# Design review: a minibinder against a 2'-5' RNA ligase family protein

The target is a 2'-5' RNA ligase family protein from Actinomycetes, or possibly one domain of it. The site is a surface of strands and loops flanked by helices, and the binder is an 83-residue miniprotein.

Target sequence: MPTVELLLDDELDGRVRAVWALLADAGLPSLAEHRHPTNRPHLTLAAADALPPDGWLAAALGGLPLALRLDGALSVGGSRGSLVWAVVPSRALLQVQAAVSEVVRPRSPWMRPDLWTPHVTLMPRATPAQRAEAVRLLADLPAAEGGLVAARSYDEATRTVRELPAPR

Starting binder: MARKVAMLAFRKGGKRFYIFIYSDGSFRVDPGYELSPEEEKLAKKVVKRFKEKGYLDPDKPSTDQEEMRKDFEEVKKEFEEEK

Backbone model:
Amino acid sequence: MPTVELLLDDELDGRVRAVWALLADAGLPSLAEHRHPTNRPHLTLAAADALPPDGWLAAALGGLPLALRLDGALSVGGSRGSLVWAVVPSRALLQVQAAVSEVVRPRSPWMRPDLWTPHVTLMPRATPAQRAEAVRLLADLPAAEGGLVAARSYDEATRTVRELPAPR
Amino acid sequence: MARKVAMLAFRKGGKRFYIFIYSDGSFRVDPGYELSPEEEKLAKKVVKRFKEKGYLDPDKPSTDQEEMRKDFEEVKKEFEEEK
């Protein structure tokens, strides 16, 4: 399903990748194992079967860059869920997500403003036991701060990326 | 050591906010937001429900956020019907 995603500044990107590496070194599922060049730490704003024209997305993304705070590892999903680094929402981030949500239709149910939980994925498609082990491993993971500095659209079916110009 | 166990969206006055619930039963909200007395009552009811369901156990962090969200919505509905 195509997505609209925000990318982290270089320092915070490196911190997320370090957590990915730590999980992989522990024998847990990790995005560090995904070798495709499109594999990057990101925050997903929206997903839909089809995305609107890039110009509409770029207009909705007018609030970049944004400050970002990651705080706390959360287990999400059932038998094959994810571990995520939770985002502490800011008013600016929520406004951008709402604006993108207005132009992305029809959209995934979880991206509805009242259901959307901002996060950066640490561990994909993991069992409850794997997620529990990861939470224990990351018990002392400190909060991390940085910026959301760029945007892209991503189509997982074709593994293609289009960079989205953001107004300044 | 209290760990974040849930992050739940809610609305007030057309604006979206988040409640963070911790393993020790404490809760917080978005920076810069202050819960009204009514909202504190709601948050306490949610924490009570989560405690009853075992969601706050720090040794069971794999509890599904989707299940927590369903219980949160149920408590919100009950809370509004009581007013």
């Amino acid at each position: 399903m195509p997505t609209v995603e925000l990318l982290l500044d270089d320092e915070l990107d490196g911190r997320v990748r370090a957590v990915w590496a730590l999980l992989a070194d522990a024998g847990l599922p990790s995005l560090a194992e995904h070798r495709h060049p499109t594999n990057r730490p990101h925050l997903t704003l929206a997903a839909a079967d089809a995305l609107p024209p890039d110009g509409w997305l770029a207009a909705a993304l007018g609030g970049l860059p944004l400050a970002l705070r990651l705080d706390g590892a959360l287990s999400v999903g059932g038998s094959r869920g994810s571990l995520v680094w939770a985002v502490v929402p800011s008013r600016a981030l929520l406004q951008v997500q709402a604006a993108v949500s207005e132009v992305v239709r029809p959209r995934s149910p979880w991206m509805r403003p009242d259901l959307w939980t901002p996060h950066v994925t640490l561990m994909p498609r993991a069992t409850p036991a794997q997620r529990a082990e990861a939470v224990r491993l990351l018990a002392d993971l400190p909060a991390a701060e940085g910026g959301l500095v760029a945007a892209r659209s991503y189509d997982e079916a074709t593994r293609t990326v289009r960079e989205l110009p953001a107004p300044r | 050591m209290a760990r974040k166990v849930a992050m739940l969206a809610f609305r007030k006055g057309g604006k979206r906010f988040y409640i963070f619930i911790y393993s020790d039963g404490s809760f917080r909200v978005d920076p810069g937001y202050e819960l009204s007395p009514e909202e504190e009552k709601l948050a306490k009811k949610v924490v009570k429900r989560f405690k009853e369901k075992g969601y706050l156990d720090p040794d069971k962090p794999s509890t599904d956020q989707e299940e927590m969200r369903k219980d949160f919505e149920e408590v919100k509905k009950e809370f509004e019907e009581e007013k």

All structures and binding effects described here are computational predictions, and none has been measured.

In the starting model, the binder's first two strands lie against target P89, L94 and the loop from P113 to P118. Its third strand meets target R91, while a later loop and helix reach target V76, G77 and A132. Each variant is built on the running best and compared with it. Substitutions always refer to the binder.

## 1. V5R

With V5R, predicted binding deteriorates sharply versus the starting design. Binder V5, in the first strand, only grazes target L74, and the arginine variant cannot be placed reliably on the target. A long, charged side chain may fit poorly beside that leucine or disturb the binder's fold. The starting design stays.

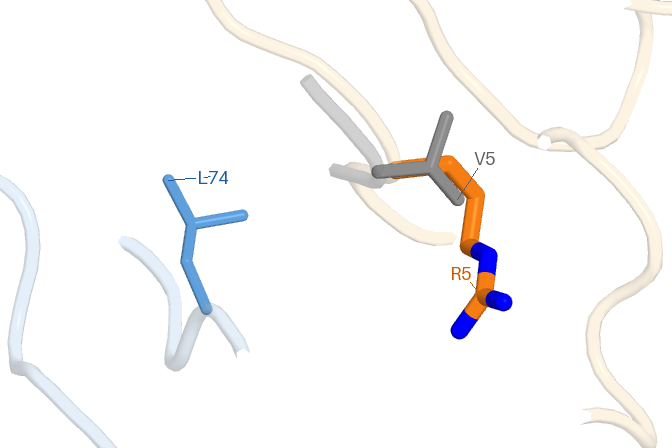
V5R near target L74, with the variant laid onto the earlier pose; in close-ups the old side chain is gray, the new one orange and target residues blue. Throughout, dashed lines are the polar contacts of just the one model drawn; the text follows the consensus of the predictions, so the two can differ.

## 2. D30E

The predicted outcome of D30E is a gain in binding. In the binder's third strand, both aspartate and glutamate form a salt bridge with target R91. Elsewhere, binder Q65 gains contact with target L74. That hints at a small shift in seating, but the contacts at position 30 do not explain the gain. D30E is carried forward.

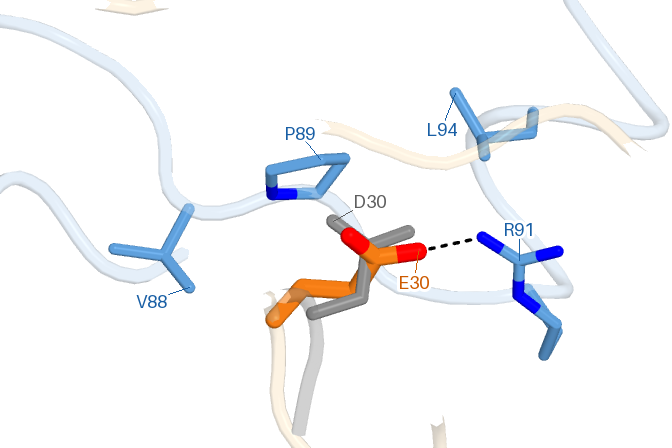
D30E with target V88, P89, R91 and L94.

## 3. Y18H

The computed verdict on Y18H is much worse binding. Binder Y18, in the second strand, rests against target P89, L94 and P118 and hydrogen-bonds to the backbone of target W116. With histidine, the model finds no dependable binding arrangement. A plausible reading is that this largely nonpolar patch is a poor home for a polar imidazole ring. Tyrosine stays.

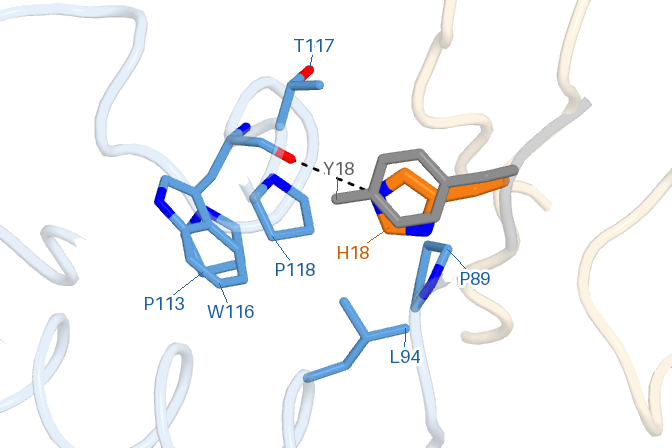
Y18H with target P89, L94, P113, W116, T117 and P118.

## 4. K4L

The modelled interaction between the target and the K4L variant benefits greatly. Binder K4, in the loop before the first strand, hydrogen-bonds to the backbone of target D71. Leucine gives up that bond and settles against target G72 and L74. Covering this strand surface with a nonpolar side chain is probably worth more than a hydrogen bond that competes with water.

The wider interface also adjusts. Binder A9, R11 and E30 gain packing with target L115, P113 and R91, respectively, while binder M7, P31 and D64 lose it with target P89, V88 and G77. K4L joins D30E in the running best.

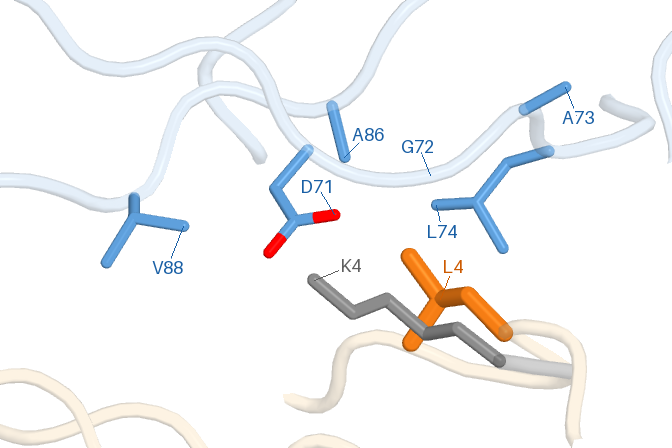
K4L with target D71, G72, A73, L74, A86 and V88.

## 5. T63A

My read on T63A is probably no real difference in predicted affinity. Binder T63, in a loop, touches target S75, P128, R131 and A132, and its backbone hydrogen-bonds to R131. Alanine merely brushes target G77. Losing so much contact at no evident cost suggests that the threonine contributes little net binding. The variant is not adopted.

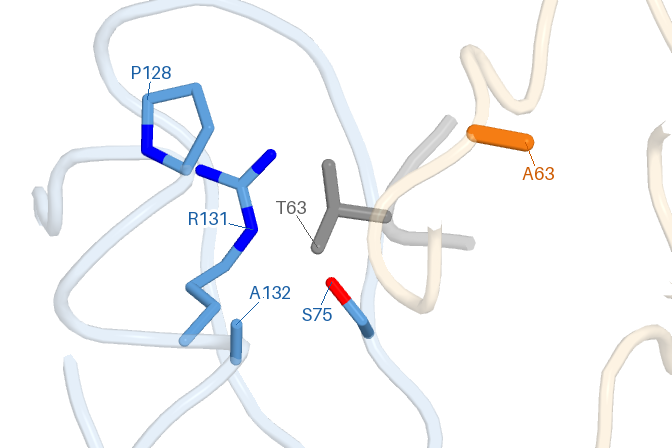
T63A with target S75, P128, R131 and A132.

## 6. L35K

With L35K, predicted binding holds steady versus the running best. Neither side chain at this binder loop position makes lasting contact with the target. Binder F20, E30 and P31 gain contacts along target V88 to S90, while binder E30 and R16 lose their bonds to target R91. These changes may offset one another. Leucine stays.

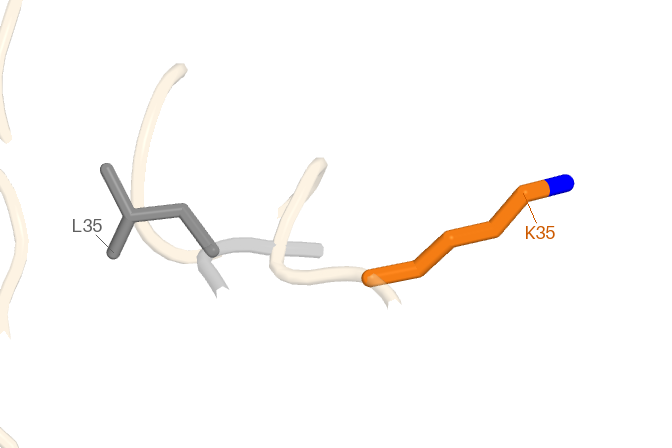
L35K, with the old binder laid onto the new pose and no target residue close enough to draw.

## 7. F20L

The predicted outcome of F20L is a loss of binding. Binder F20, in the second strand, leans on target V88, whereas leucine has no persistent target contact. Leucine is also hydrophobic, so the likely shortfall is the reach and breadth of the ring. Binder R11 gains a salt bridge with target D114, but packing slips at target R91, P113 and L115. Phenylalanine stays.

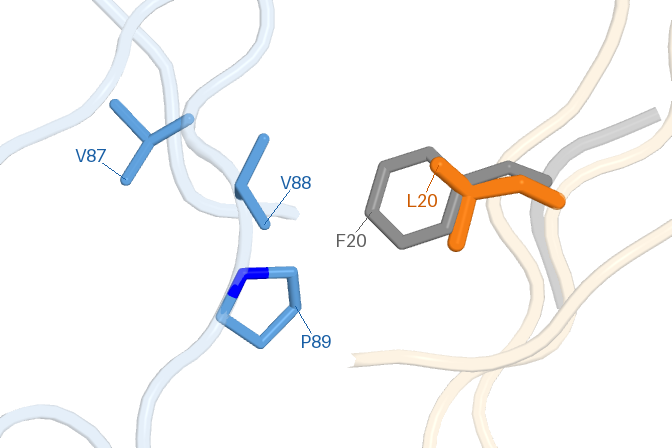
F20L with target V87, V88 and P89.

## 8. T63Y

The computed verdict on T63Y is steady binding. Tyrosine gives up the threonine's contacts with target S75, P128, R131 and A132 and only skims target G77 and G78. Neighboring binder S62 picks up target P128. With both a small and a large replacement tolerated, this loop appears able to rearrange around position 63. The running best is unchanged.

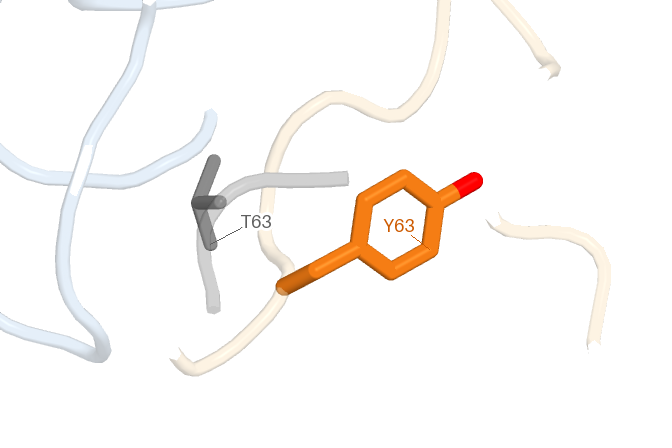
T63Y, with the old binder laid onto the new pose and no target residue close enough to draw.

## 9. R69A

The modelled interaction between the target and the R69A variant suffers badly. Binder R69, in the second helix, has only a glancing contact with target L115, and alanine loses it. That alone hardly explains so large a drop. Binder A9 and R11 also lose packing with target L115 and P113, although other contacts form around target V88, P89 and R91. A large side chain here may help seat the binder against the L115 loop. The substitution is dropped.

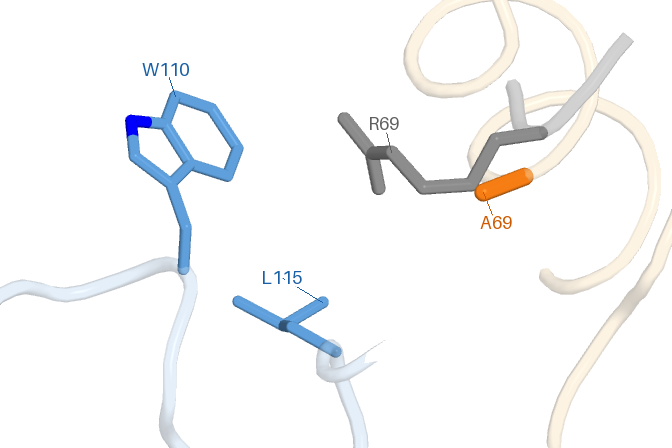
R69A with target W110 and L115.

## 10. E30N

On E30N, my read is probably no real change in predicted affinity. Binder E30 lies against target P89 and R91 and forms a salt bridge with R91. Asparagine loses the bridge but keeps the P89 contact and hydrogen-bonds to that residue's backbone. The neutral amide seems to offer a fair exchange for the charge pair. Glutamate stays.

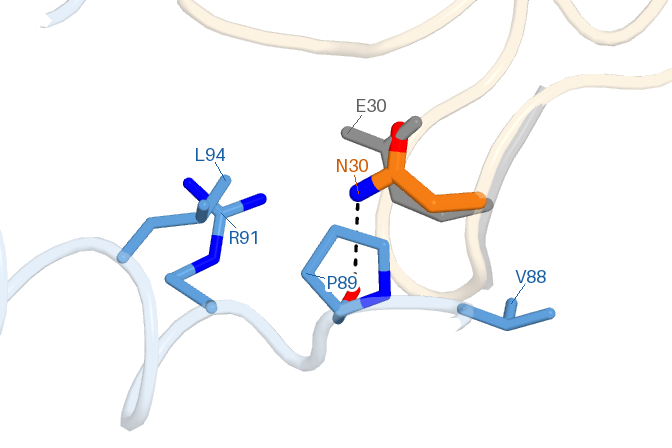
E30N with target V88, P89, R91 and L94.

## 11. E30Q

With E30Q, computed binding again holds steady. Like asparagine, glutamine trades the salt bridge with target R91 for a hydrogen bond to the backbone of target P89, while still touching that proline. Amides of either length match glutamate, which suggests that position 30 does not need a negative charge. The running best keeps E30.

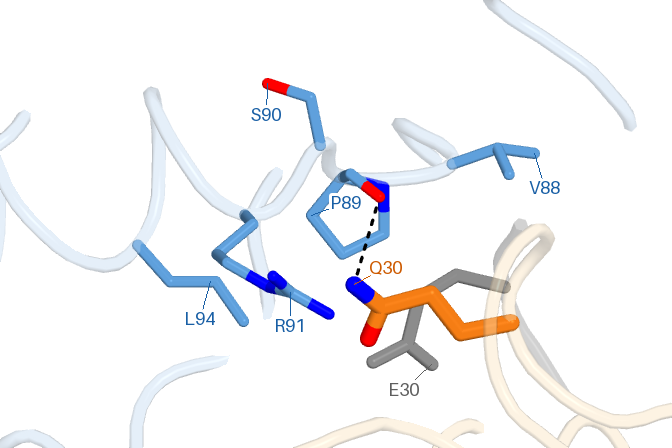
E30Q with target V88, P89, S90, R91 and L94.

## 12. Y18V+E30K+T63F+Q65P

The predicted outcome of Y18V+E30K+T63F+Q65P is a large loss of binding. No reliable complex emerges, so the new contacts cannot be read. Valine replaces the binder ring lying against target P89, L94, W116 and P118. Lysine puts a positive charge where the binder faces target R91, and phenylalanine enlarges loop position 63. Proline enters the second helix, where binder Q65 touches target V76.

Charge repulsion and helix disruption are both plausible causes, but this variant cannot assign blame. The set is discarded.

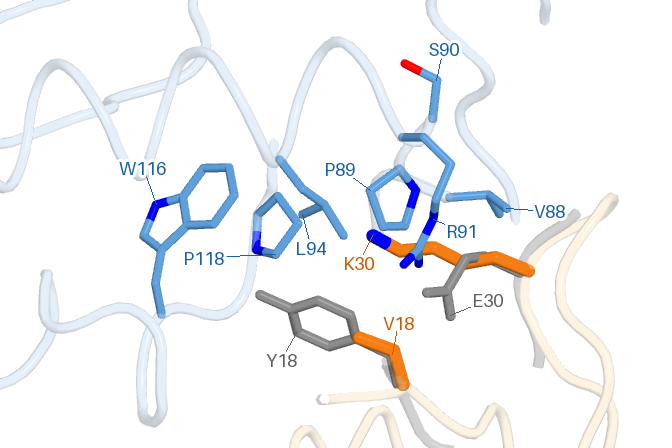
Y18V+E30K with target V88, P89, S90, R91, L94, W116 and P118, with the variant laid onto the earlier pose.

## 13. A9P+G32P+T63A+R69F

The computed verdict on A9P+G32P+T63A+R69F is improved binding. In the binder's first strand, P9 keeps alanine's contact with target L115 and adds target D114. In the second helix, F69 rests firmly against target L115, which arginine only grazed. In the loops, P32 loses glycine's faint contact with target R91, and A63 again gives up the threonine's contacts. Binder R11 trades packing for a salt bridge with target D114, and binder K15 meets target R91.

Better nonpolar cover of L115 is an attractive explanation, and the prolines may stiffen the backbone. However, only T63A has been tried alone, with no clear effect, so the credit belongs to the set. All four substitutions are carried forward.

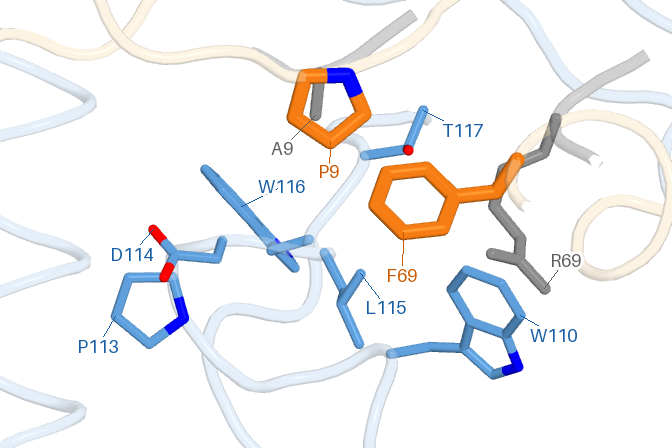
A9P+R69F with target W110, P113, D114, L115, W116 and T117.

## 14. Y18V

The modelled interaction between the target and the Y18V variant is essentially unaffected. Valine keeps target P89 and gains T117, but loses L94, P118 and the hydrogen bond to W116. Binder M7 shifts from target P89 and P118 toward L74 and A86, and binder P9 reaches target T117.

On this background, neither the ring nor its hydrogen bond is required. Set beside histidine, valine suggests that nonpolar character matters more than size, though the two are tested on different backgrounds. Tyrosine stays.

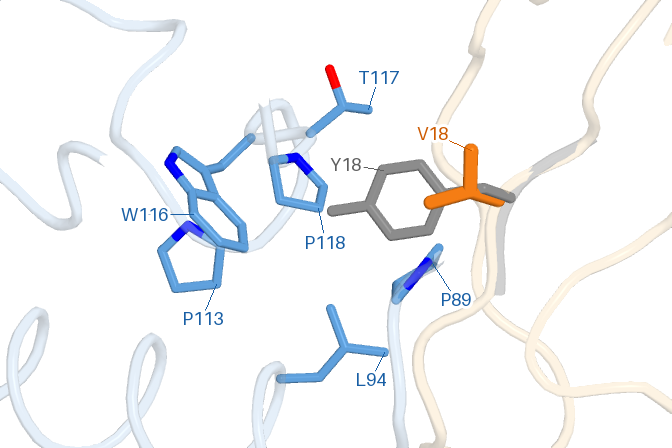
Y18V with target P89, L94, P113, W116, T117 and P118.

## 15. R28K

For R28K, I read the prediction as probably no real difference in affinity. Binder R28, in the third strand, forms a salt bridge with target D71, while lysine makes only slight contact with it. Lysine keeps the charge, and the specific pairing seems to add little. Arginine stays.

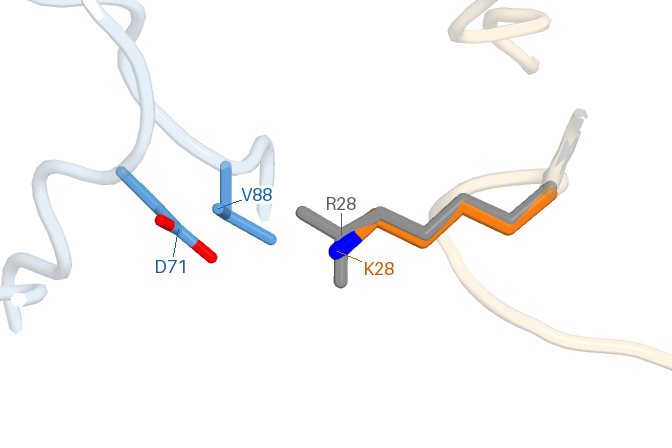
R28K with target D71 and V88.

## 16. Q65L

With Q65L, predicted binding stays level with the running best. Binder Q65, in the second helix, lightly touches target V76, G77, W110 and T117. Leucine instead sits against W110. This is a reasonable hydrophobic pairing, but it may only replace the diffuse contacts it removes. Glutamine stays.

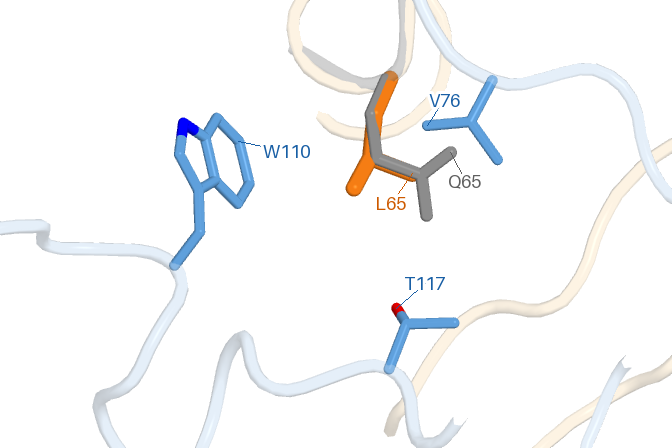
Q65L with target V76, W110 and T117.

## 17. K15F+Y22L+P61A+S62E

The predicted outcome of K15F+Y22L+P61A+S62E is a loss of binding. In the binder's second strand, position 15 touches target R91 with either side chain, and position 22 stays clear of the target. Binder P61, in a loop, nestles against target S75, P128 and A132 and hydrogen-bonds through its backbone to R131. Alanine retains only a trace of contact with A132, and E62 loses serine's light touch on target G77 and G78.

Elsewhere, binder P9 and R11 lose their hold on target L115 and D114. Losing the proline's contacts could account for the decline, but no variant isolates it. The set is not kept.

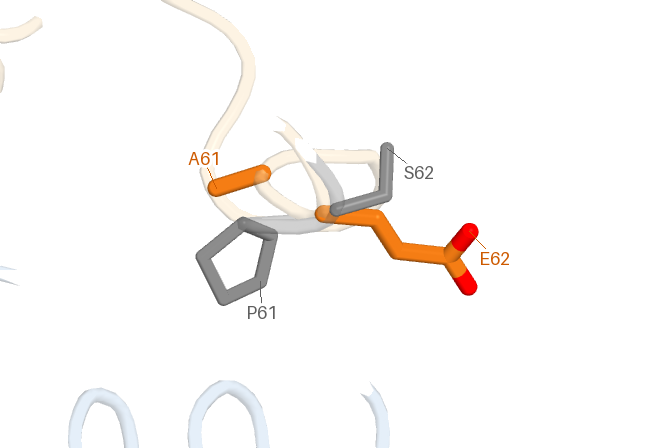
P61A+S62E, with the old binder laid onto the new pose and no target residue close enough to draw.

## The best design and what the target wants

The best design is variant 13, which carries K4L+A9P+D30E+G32P+T63A+R69F. Its interface is modelled with confidence, and it is predicted to bind far better than the starting design.

Final binder: MARLVAMLPFRKGGKRFYIFIYSDGSFRVEPPYELSPEEEKLAKKVVKRFKEKGYLDPDKPSADQEEMFKDFEEVKKEFEEEK

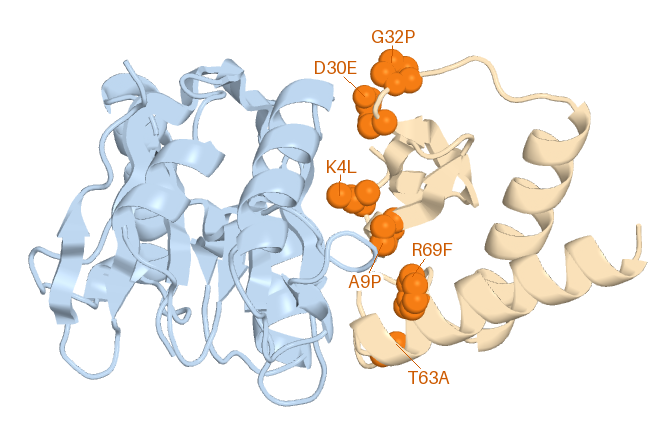
The final complex, with the target pale blue, the binder pale orange and side chains that differ from the start as orange spheres.

The predictions favor nonpolar cover of three target patches. At target G72 and L74, leucine at binder position 4 gives the largest predicted gain from a single substitution. Around target V88, P89, L94 and P118, they favor phenylalanine at binder position 20 and tyrosine at 18, where valine is also tolerated. At target L115, they favor a large side chain at binder position 69, with F69 and P9 supported as part of a set.

Polar contacts look more negotiable. Binder position 30 favors glutamate over aspartate, yet either amide serves about as well as glutamate. Positions 28, 35, 63 and 65 accept the single substitutions tried. Binder M7 and R16 engage the target in both the starting and final models but are untested, so they are sensible to retain, as is P61.

The predictions argue against arginine at binder position 5, histidine at 18, leucine at 20 and alanine at 69. Lysine at 30 and proline at 65 also warrant caution, although the evidence against them comes only from a combined variant.